# Designing a minibinder for a Bilophila phage regulatory CII family protein

The target is a phage regulatory CII family protein from Bilophila.

Target sequence: MSIPTYEHIIEAVQKAARLYPGGIRGMASEMDMAPSSLGNILNPYADRSVVKLGLEQALFIMKTSEDISALRIMASEFGCSLSSATDEPDAPTFEAEALQDYPPLVAFHEGCKRFRDGELSAAELDEFKDKAVREIRETFTRTLRGDE

Starting binder sequence: SESSFTSEEVDEIADLRDEASEAVSDVRDGEDIEDAVETAERVLEELADARELVEEVKATYPPADLGGEDEEAMLLAEDVQSYARAALRLAQ

This is the structural model for those sequences.
């Protein structure tokens, strides 16, 4: 019933704006807003019956700051995760691209062992997973395009 | 044309907002919770005169006529209160 997650989502947008060059003031300038107005709408604890963070505003902040943490939180609320849709192949041939898949897969497997031994955090394992998935996606993209 | 808040007073409220926001972060991170609670309580006390003036301004002027330092002070005071109360609530 409550909206417990909206505070975390808004907080992630706020952090993206705070880490942008110039902080809230810098982001407000990009958005042609007064800094106090932006600060107010990004306050996770603001009364949302009165104060609204627009979807377009949140999207602009995430794109401009290149920080999509808020989107990751949204996805996780639905049991989903995010991956890049546009990882470009970076090898000269299909065979070379496919071979790039193996080292990250081996590193992920070794990371799984280290995690189970208590030598690796879940966040570190997630990073190994993401790298391996990115390489597989690059091979997939190359395959669909038919590039050599 | 005349504002009830000076730019110096606005800056002071902005400093209180930053302190209250940090207190929330400290509570959520589990760091120095007792100090964060003291900060939140002090910030609310220091905000009291500004809040009284904000309410007077709101009673005197329609929202469409607010601008400049008075509008900024109003928005900042709301933020200070929201953060400080959140810090106290989360610390329980």
């Amino acid at each position: 019933m409550s909206i417990p997650t909206y505070e975390h989502i808004i907080e992630a947008v706020q952090k993206a704006a705070r880490l942008y060059p110039g902080g809230i003031r810098g982001m407000a300038s990009e958005m042609d807003m007064a800094p106090s107005s932006l600060g107010n709408i990004l306050n996770p604890y603001a009364d949302r019956s009165v104060v609204k963070l627009g979807l377009e505003q949140a999207l602009f902040i995430m794109k401009t700051s290149e920080d999509i943490s808020a989107l990751r939180i949204m996805a996780s609320e639905f049991g989903c995760s995010l991956s890049s849709a546009t990882d470009e192949p970076d090898a000269p041939t299909f065979e070379a691209e496919a071979l790039q898949d193996y080292p990250p897969l081996v590193a992920f497997h070794e990371g799984c062992k280290r995690f189970r031994d208590g030598e690796l955090s879940a966040a570190e394992l997630d990073e190994f997973k993401d790298k391996a998935v990115r390489e597989i996606r690059e091979t997939f993209t190359r395959t669909l395009r038919g590039d050599e | 044309s005349e504002s009830s808040f000076t730019s110096e007073e606005v800056d002071e409220i902005a400093d209180l907002r930053d302190e209250a926001s940090e207190a929330v972060s400290d509570v959520r991170d589990g760091e120095d919770i007792e100090d964060a609670v003291e900060t939140a309580e002090r910030v609310l006390e220091e905000l009291a005169d500004a809040r009284e003036l904000v309410e007077e301004v709101k009673a005197t002027y329609p929202p469409a006529d607010l601008g400049g330092e008075d509008e900024e002070a109003m928005l900042l005071a709301e933020d200070v209160q929201s953060y400080a109360r959140a810090a106290l609530r989360l610390a329980q």

All structures here are computer models, and the effects on binding are predictions that no experiment has tested.

1. Problem: How do G68P and E72D, in the binder's third helix, affect the starting design? Solution: The pair is predicted to weaken binding. Beforehand, Gly68 has no stable contact and Glu72 rests against the target's Ser36. The variant cannot be placed reliably, so its contacts offer no explanation, and neither edit is kept.

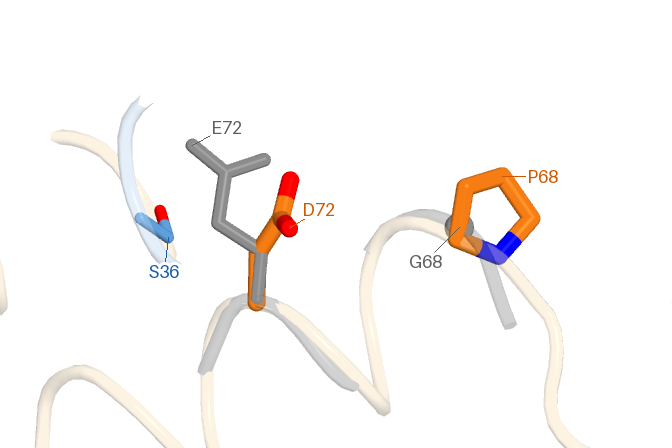
G68P and E72D are overlaid on the earlier pose near Ser36, with old side chains gray, new ones orange and target residues blue. Dashes in these pictures mark polar contacts in a single prediction; the discussion ignores those that don't recur across predictions.

2. Problem: What follows from R17F in the first helix, with G68P and E78N in the third? Solution: The variant ranks higher, and all three edits stay. Arg17 has no lasting contact, whereas Phe17 lies against the target's Arg18, plausibly a better neighbor for a ring than for another positive charge. Pro68 grazes target Arg25, and Asn78 brushes target Asn43 where Glu78 brushes Asn40. The pose also shifts: binder Glu71 gains a salt bridge to Arg25 and contact with target Pro35, while Ser21 loses its hydrogen bond to Arg18, and Glu72 and Leu75 leave Ser36. No single edit can take the credit.

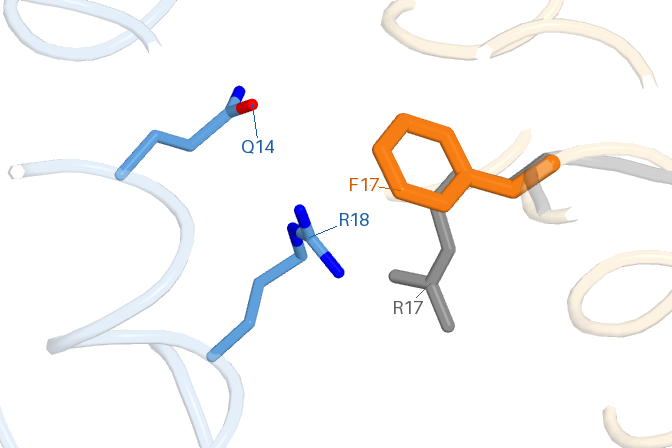
R17F is shown near target Gln14 and Arg18, with the old binder overlaid on the new pose.

3. Problem: What does Y83A, in the third helix, do to the best design so far? Solution: It brings a large predicted loss. The binder's Tyr83 sits against the target's Glu11, Pro44 and Tyr45 and hydrogen-bonds to Gln14. Alanine has neither ring nor hydroxyl, and the model no longer finds a dependable placement. This suggests that Tyr83 anchors the interface, and it is retained.

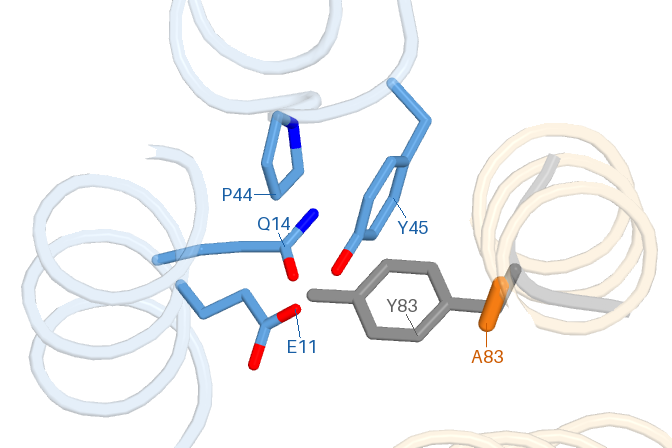
Y83A is overlaid on the earlier pose beside target Glu11, Gln14, Pro44 and Tyr45.

4. Problem: How do E71Q, S82Y and Y83N fare together in the third helix? Solution: The variant is predicted to bind far more weakly and is dropped. The edits remove the charge that pairs with target Arg25, the serine that hydrogen-bonds to target Asn43, and the ring at 83. The new pose is uncertain. Given step 3, losing Tyr83 could be enough, so little is learned about the other two edits.

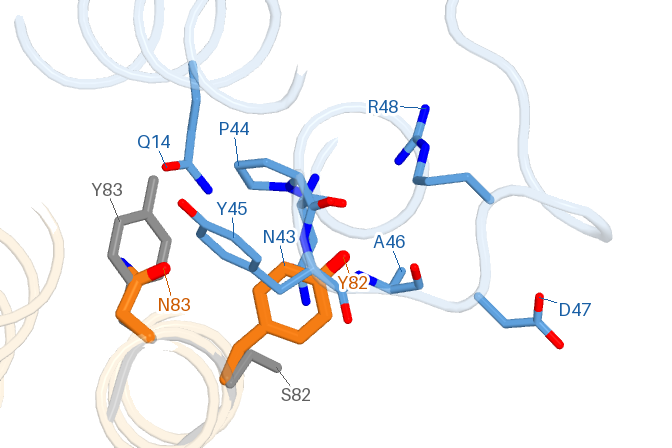
S82Y and Y83N are overlaid on the earlier pose near target Gln14, Asn43, Pro44 and Tyr45.

5. Problem: What is the effect of D79W, midway along the third helix? Solution: It is predicted to strengthen binding and is carried forward. Asp79 offers a hydrogen bond to the target's Gln14. Trp79 instead spreads across Gln14, Arg18, Ile24, Gly39 and Asn43 and hydrogen-bonds to the Gly39 backbone. Its broad ring, with an NH donor, appears to fill space that aspartate leaves open. Nearby, binder Leu75 trades Pro35 for Gly39, Glu71 sits less closely against Arg25, and Tyr83 loses contact with Glu11.

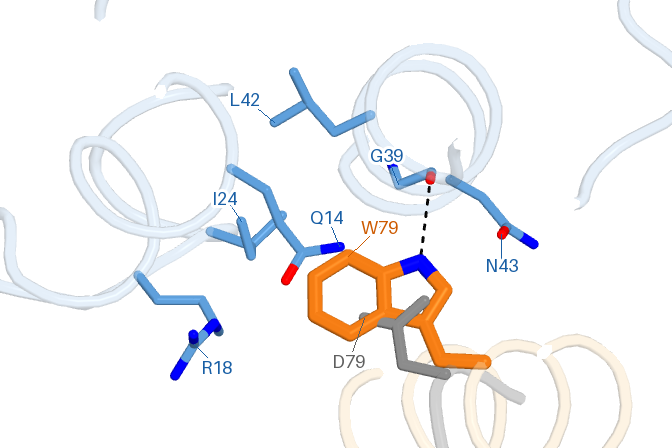
D79W is shown among target Gln14, Arg18, Ile24, Gly39, Leu42 and Asn43.

6. Problem: How does the best design so far respond to P68A, E71A and Y83I? Solution: The variant ranks far lower and is discarded. Pro68 only skims target Arg25, but Glu71 forms a salt bridge with it and touches Pro35, while Tyr83 engages Gln14, Pro44 and Tyr45. No trustworthy pose emerges after the edits. Isoleucine is hydrophobic but lacks tyrosine's flat ring and hydroxyl, which may matter, although the three effects cannot be separated.

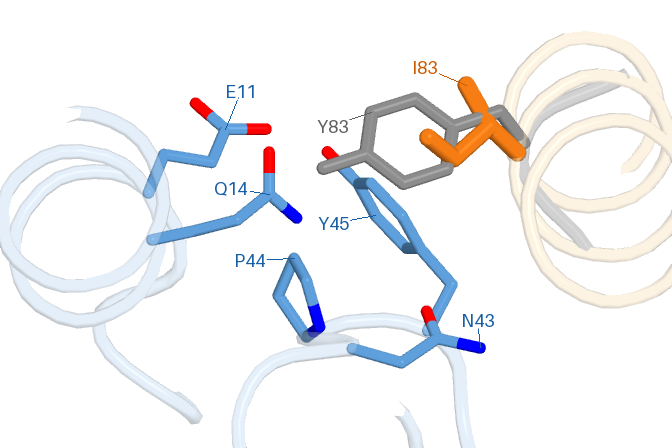
Y83I is overlaid on the earlier pose near target Glu11, Gln14, Asn43, Pro44 and Tyr45.

7. Problem: What happens with S82R, in the third helix? Solution: The result is a predicted loss, so serine stays. The binder's Ser82 hydrogen-bonds to the target's Asn43 and touches Tyr45. Arg82 keeps only the Tyr45 contact. A short hydroxyl side chain seems better placed to meet Asn43 than a long, flexible, charged one.

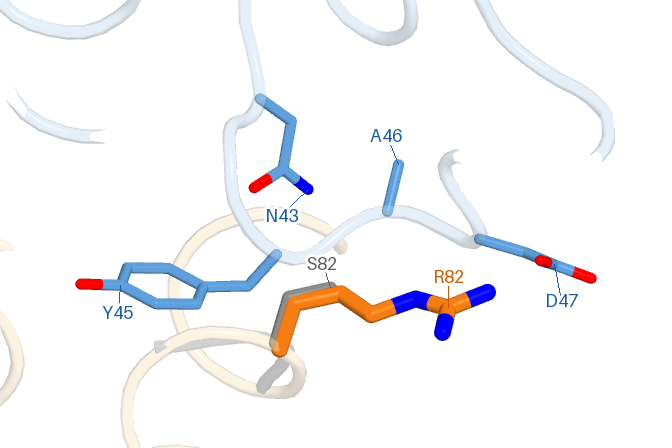
S82R is shown beside target Asn43, Tyr45, Ala46 and Asp47.

8. Problem: Does shortening a third-helix acid with E71D make a difference? Solution: Predicted binding is about the same. Asp71 preserves the salt bridge to target Arg25 but gives up Glu71's contact with Pro35, while binder Pro68 settles against Arg25. Either acid appears to serve here, and the best design so far keeps Glu71.

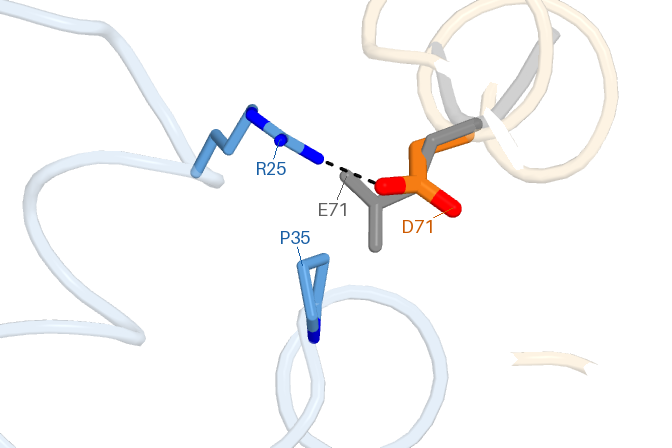
E71D is shown with target Arg25 and Pro35.

9. Problem: How does L75V, one turn further along that helix, fare? Solution: The variant is predicted to bind more tightly, and the edit is kept. Leu75 presses against the target's Ile24 and Gly39, whereas Val75 only lightly meets Ile24, Pro35, Ser36 and Gly39. Binder Pro68 also closes onto Arg25. The smaller side chain may let the helix seat better, though the contacts alone do not clearly explain the gain.

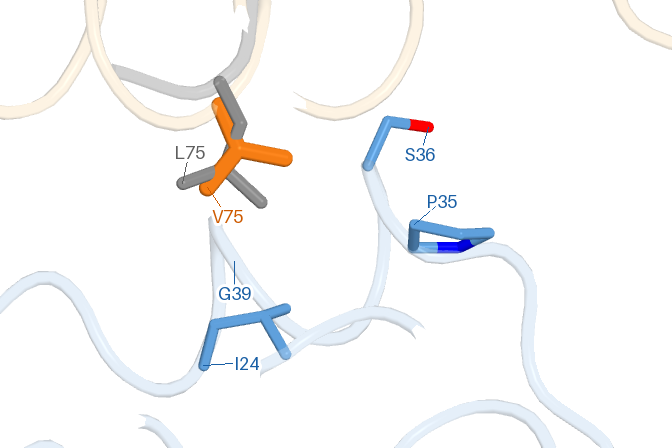
L75V is shown near target Ile24, Pro35, Ser36 and Gly39.

10. Problem: What comes of R28S in the first helix, with V75Q and N78Y in the third? Solution: Together they give a large predicted loss and are not kept. Arg28 forms a salt bridge with target Glu11 and a hydrogen bond with Tyr45, and Ser28 makes neither. Gln75 leans on Gly39 in place of valine's light contacts, while Tyr78, like Asn78, skims Asn40 and Asn43, now adding target Ala46. Binder Tyr83 gains a hydrogen bond to Glu11, and Pro68 loses Arg25. Removing Arg28 is a plausible cause, but it is not tested alone.

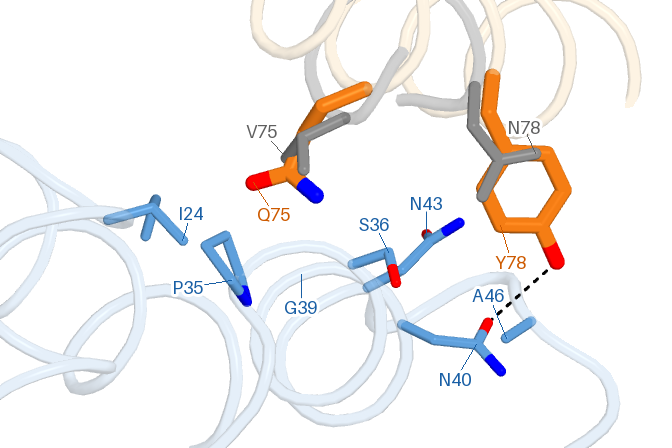
V75Q and N78Y are shown near target Ile24, Pro35, Gly39, Asn40 and Asn43.

11. Problem: What does E72A do in the third helix? Solution: It is predicted to weaken binding, so Glu72 remains. The glutamate makes only glancing contact with the target's Arg25, and alanine makes no stable contact at all. Charges attract over a distance, so even a loosely placed acid may help beside this arginine.

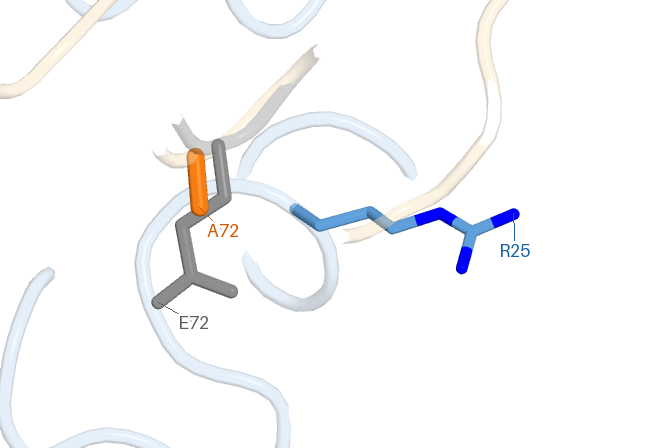
E72A is shown beside target Arg25.

12. Problem: What about E71G, at the neighboring position? Solution: This variant ranks lower and is set aside. Glu71 lies against target Arg25 and Pro35 and forms a salt bridge with the arginine. Glycine loses all of this, although binder Tyr83 regains contact with Glu11. Since aspartate is tolerated in step 8, the missing charge is a likely reason, and glycine may also loosen the helix.

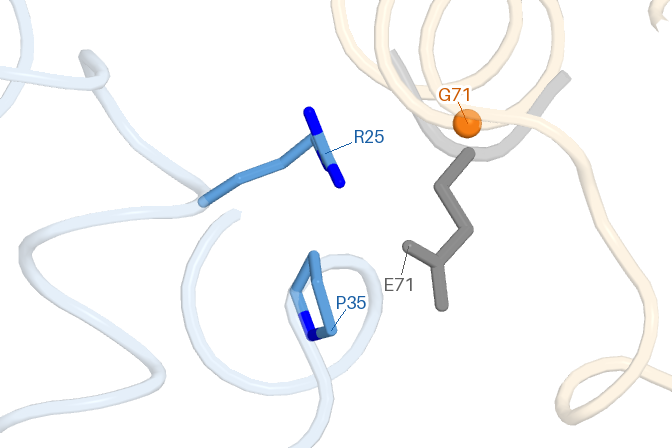
E71G is shown with target Arg25 and Pro35.

13. Problem: How does Y61V, in a binder loop, combine with E72D? Solution: The pair yields a predicted gain, and both edits stay. Neither Tyr61 nor Val61 holds a target contact. Where Glu72 only brushes target Arg25, Asp72 lies against it and forms a salt bridge, while Glu71 loses its own. That exchange may explain the gain, but an indirect loop effect is possible. E72D also appears in the lower-ranked variant of step 1, so its value may depend on the surrounding design.

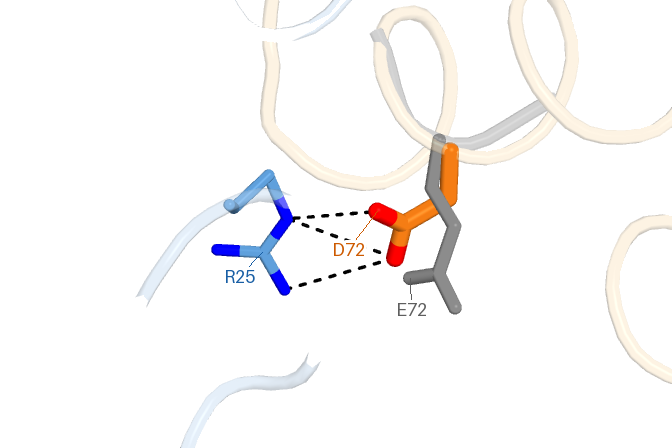
E72D is shown beside target Arg25.

14. Problem: What is the combined effect of R28M, D72P and Y83D? Solution: The variant is predicted to bind far more weakly and is dropped. The edits remove the side chains that form salt bridges with target Glu11 and Arg25, along with the ring against Pro44 and Tyr45. Proline may also distort the third helix, and Asp83 could repel Glu11. With no reliable pose for the variant, these remain possibilities.

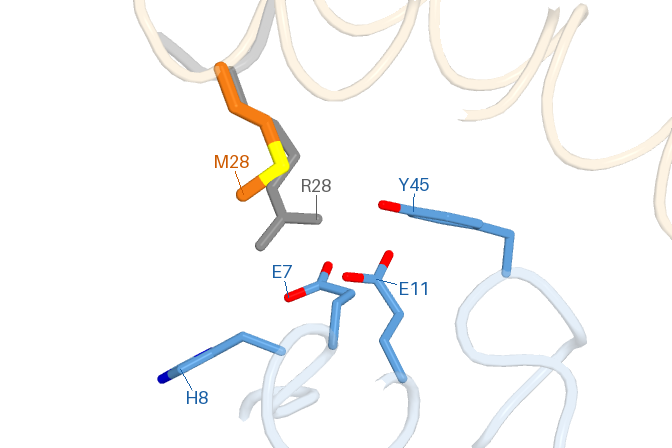
R28M is overlaid on the earlier pose near target Glu7, His8, Glu11 and Tyr45.

15. Problem: How do two tryptophans, P68W and D72W, fare in the third helix? Solution: They are predicted to weaken binding and are not kept. Trp68 retains proline's contact with target Arg25 and adds Pro35. Trp72 reaches Arg18 and Ile24 but gives up aspartate's salt bridge to Arg25. Binder Phe17 also loses Arg18, and Glu71 loses Arg25. The added bulk apparently fails to repay the lost charge pair and neighboring contacts.

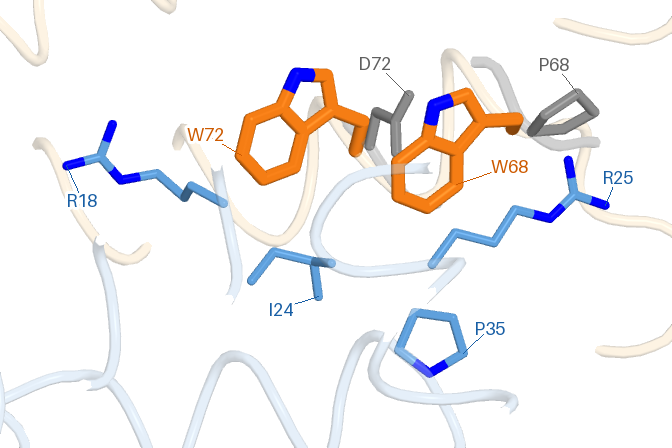
P68W and D72W are shown near target Arg18, Ile24, Arg25 and Pro35.

16. Problem: What follows from F17W in the first helix, with R85K and L90K in the third? Solution: The variant ranks higher and becomes the best design so far. Trp17 keeps phenylalanine's contact with target Arg18 and extends to Gln14. Lys90 forms a salt bridge with target Glu7, where Leu90 has no lasting contact. Position 85 has no stable partner either way. The wider ring and the new charge pair are both plausible contributors.

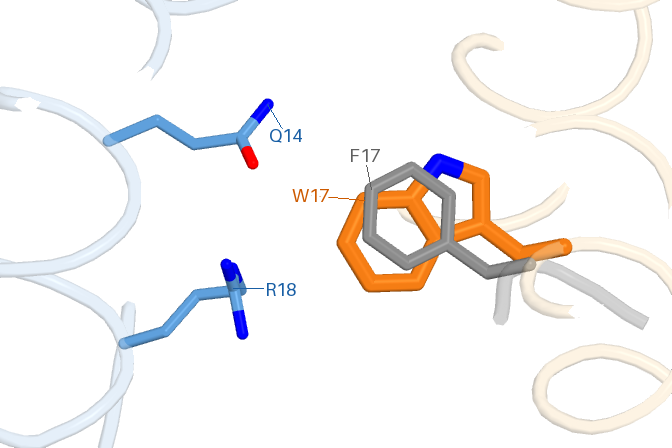
F17W is shown beside target Gln14 and Arg18.

17. Problem: What does N78F do in the third helix? Solution: The outcome is a predicted loss, so asparagine stays. The binder's Asn78 hydrogen-bonds to the target's Asn40. Phe78 rests against Asn40 and Asn43 but cannot make that bond, which suggests that these amides favor a polar partner.

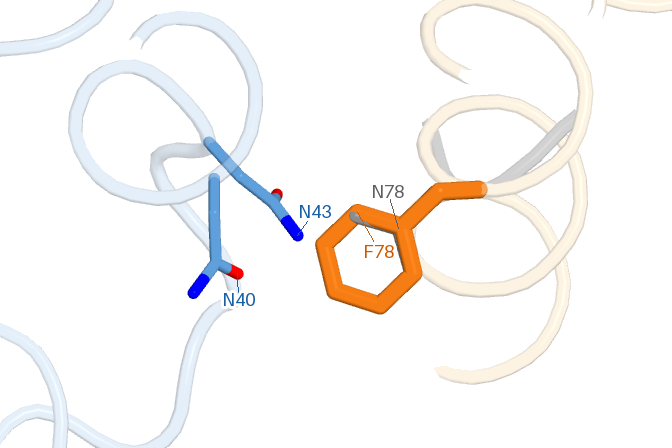
N78F is shown beside target Asn40 and Asn43.

The best design overall comes from step 16 and is predicted to bind far more tightly than the start, with a confidently modeled interface. It carries R17W, Y61V, G68P, E72D, L75V, E78N, D79W, R85K and L90K.

Final binder sequence: SESSFTSEEVDEIADLWDEASEAVSDVRDGEDIEDAVETAERVLEELADARELVEEVKATVPPADLGPEDEDAMVLANWVQSYAKAALRKAQ

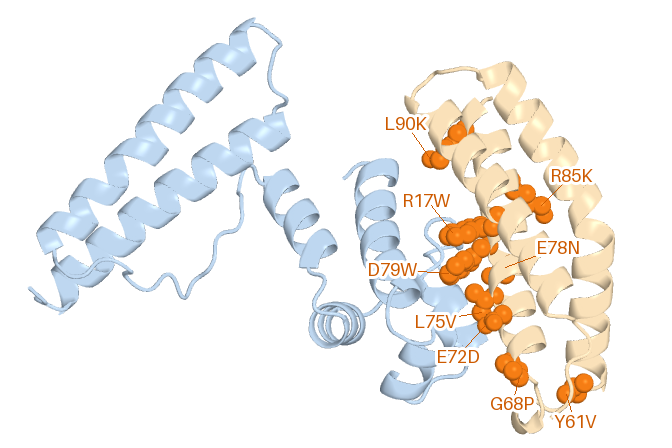
The whole final complex is shown with the target pale blue, the binder pale orange and side chains that differ from the start as orange spheres.

The predictions favor an aromatic center on the binder. Tyr83 covers the target's Pro44 and Tyr45 and hydrogen-bonds to Gln14, while Trp79 spans Gln14, Arg18, Ile24, Gly39 and Asn43. Trp17 adds a ring against Gln14 and Arg18, and binder Val24 and Ala86 also touch Tyr45.

Around this center, the predictions favor matched charges and compact side chains. Acids at binder positions 71 and 72 face target Arg25, alongside Pro68. Arg28 pairs with target Glu11 and Lys90 with Glu7, though neither is tested alone. Valine is preferred to leucine at 75, and Asn78 and Ser82 supply hydrogen bonds to target Asn40 and Asn43.

The predictions argue most strongly against replacing Tyr83, since every variant without it ranks far lower. They also disfavor removing either acid near Arg25, placing tryptophans at both 68 and 72, and trading the hydrogen bonds at 78 and 82 for bulk.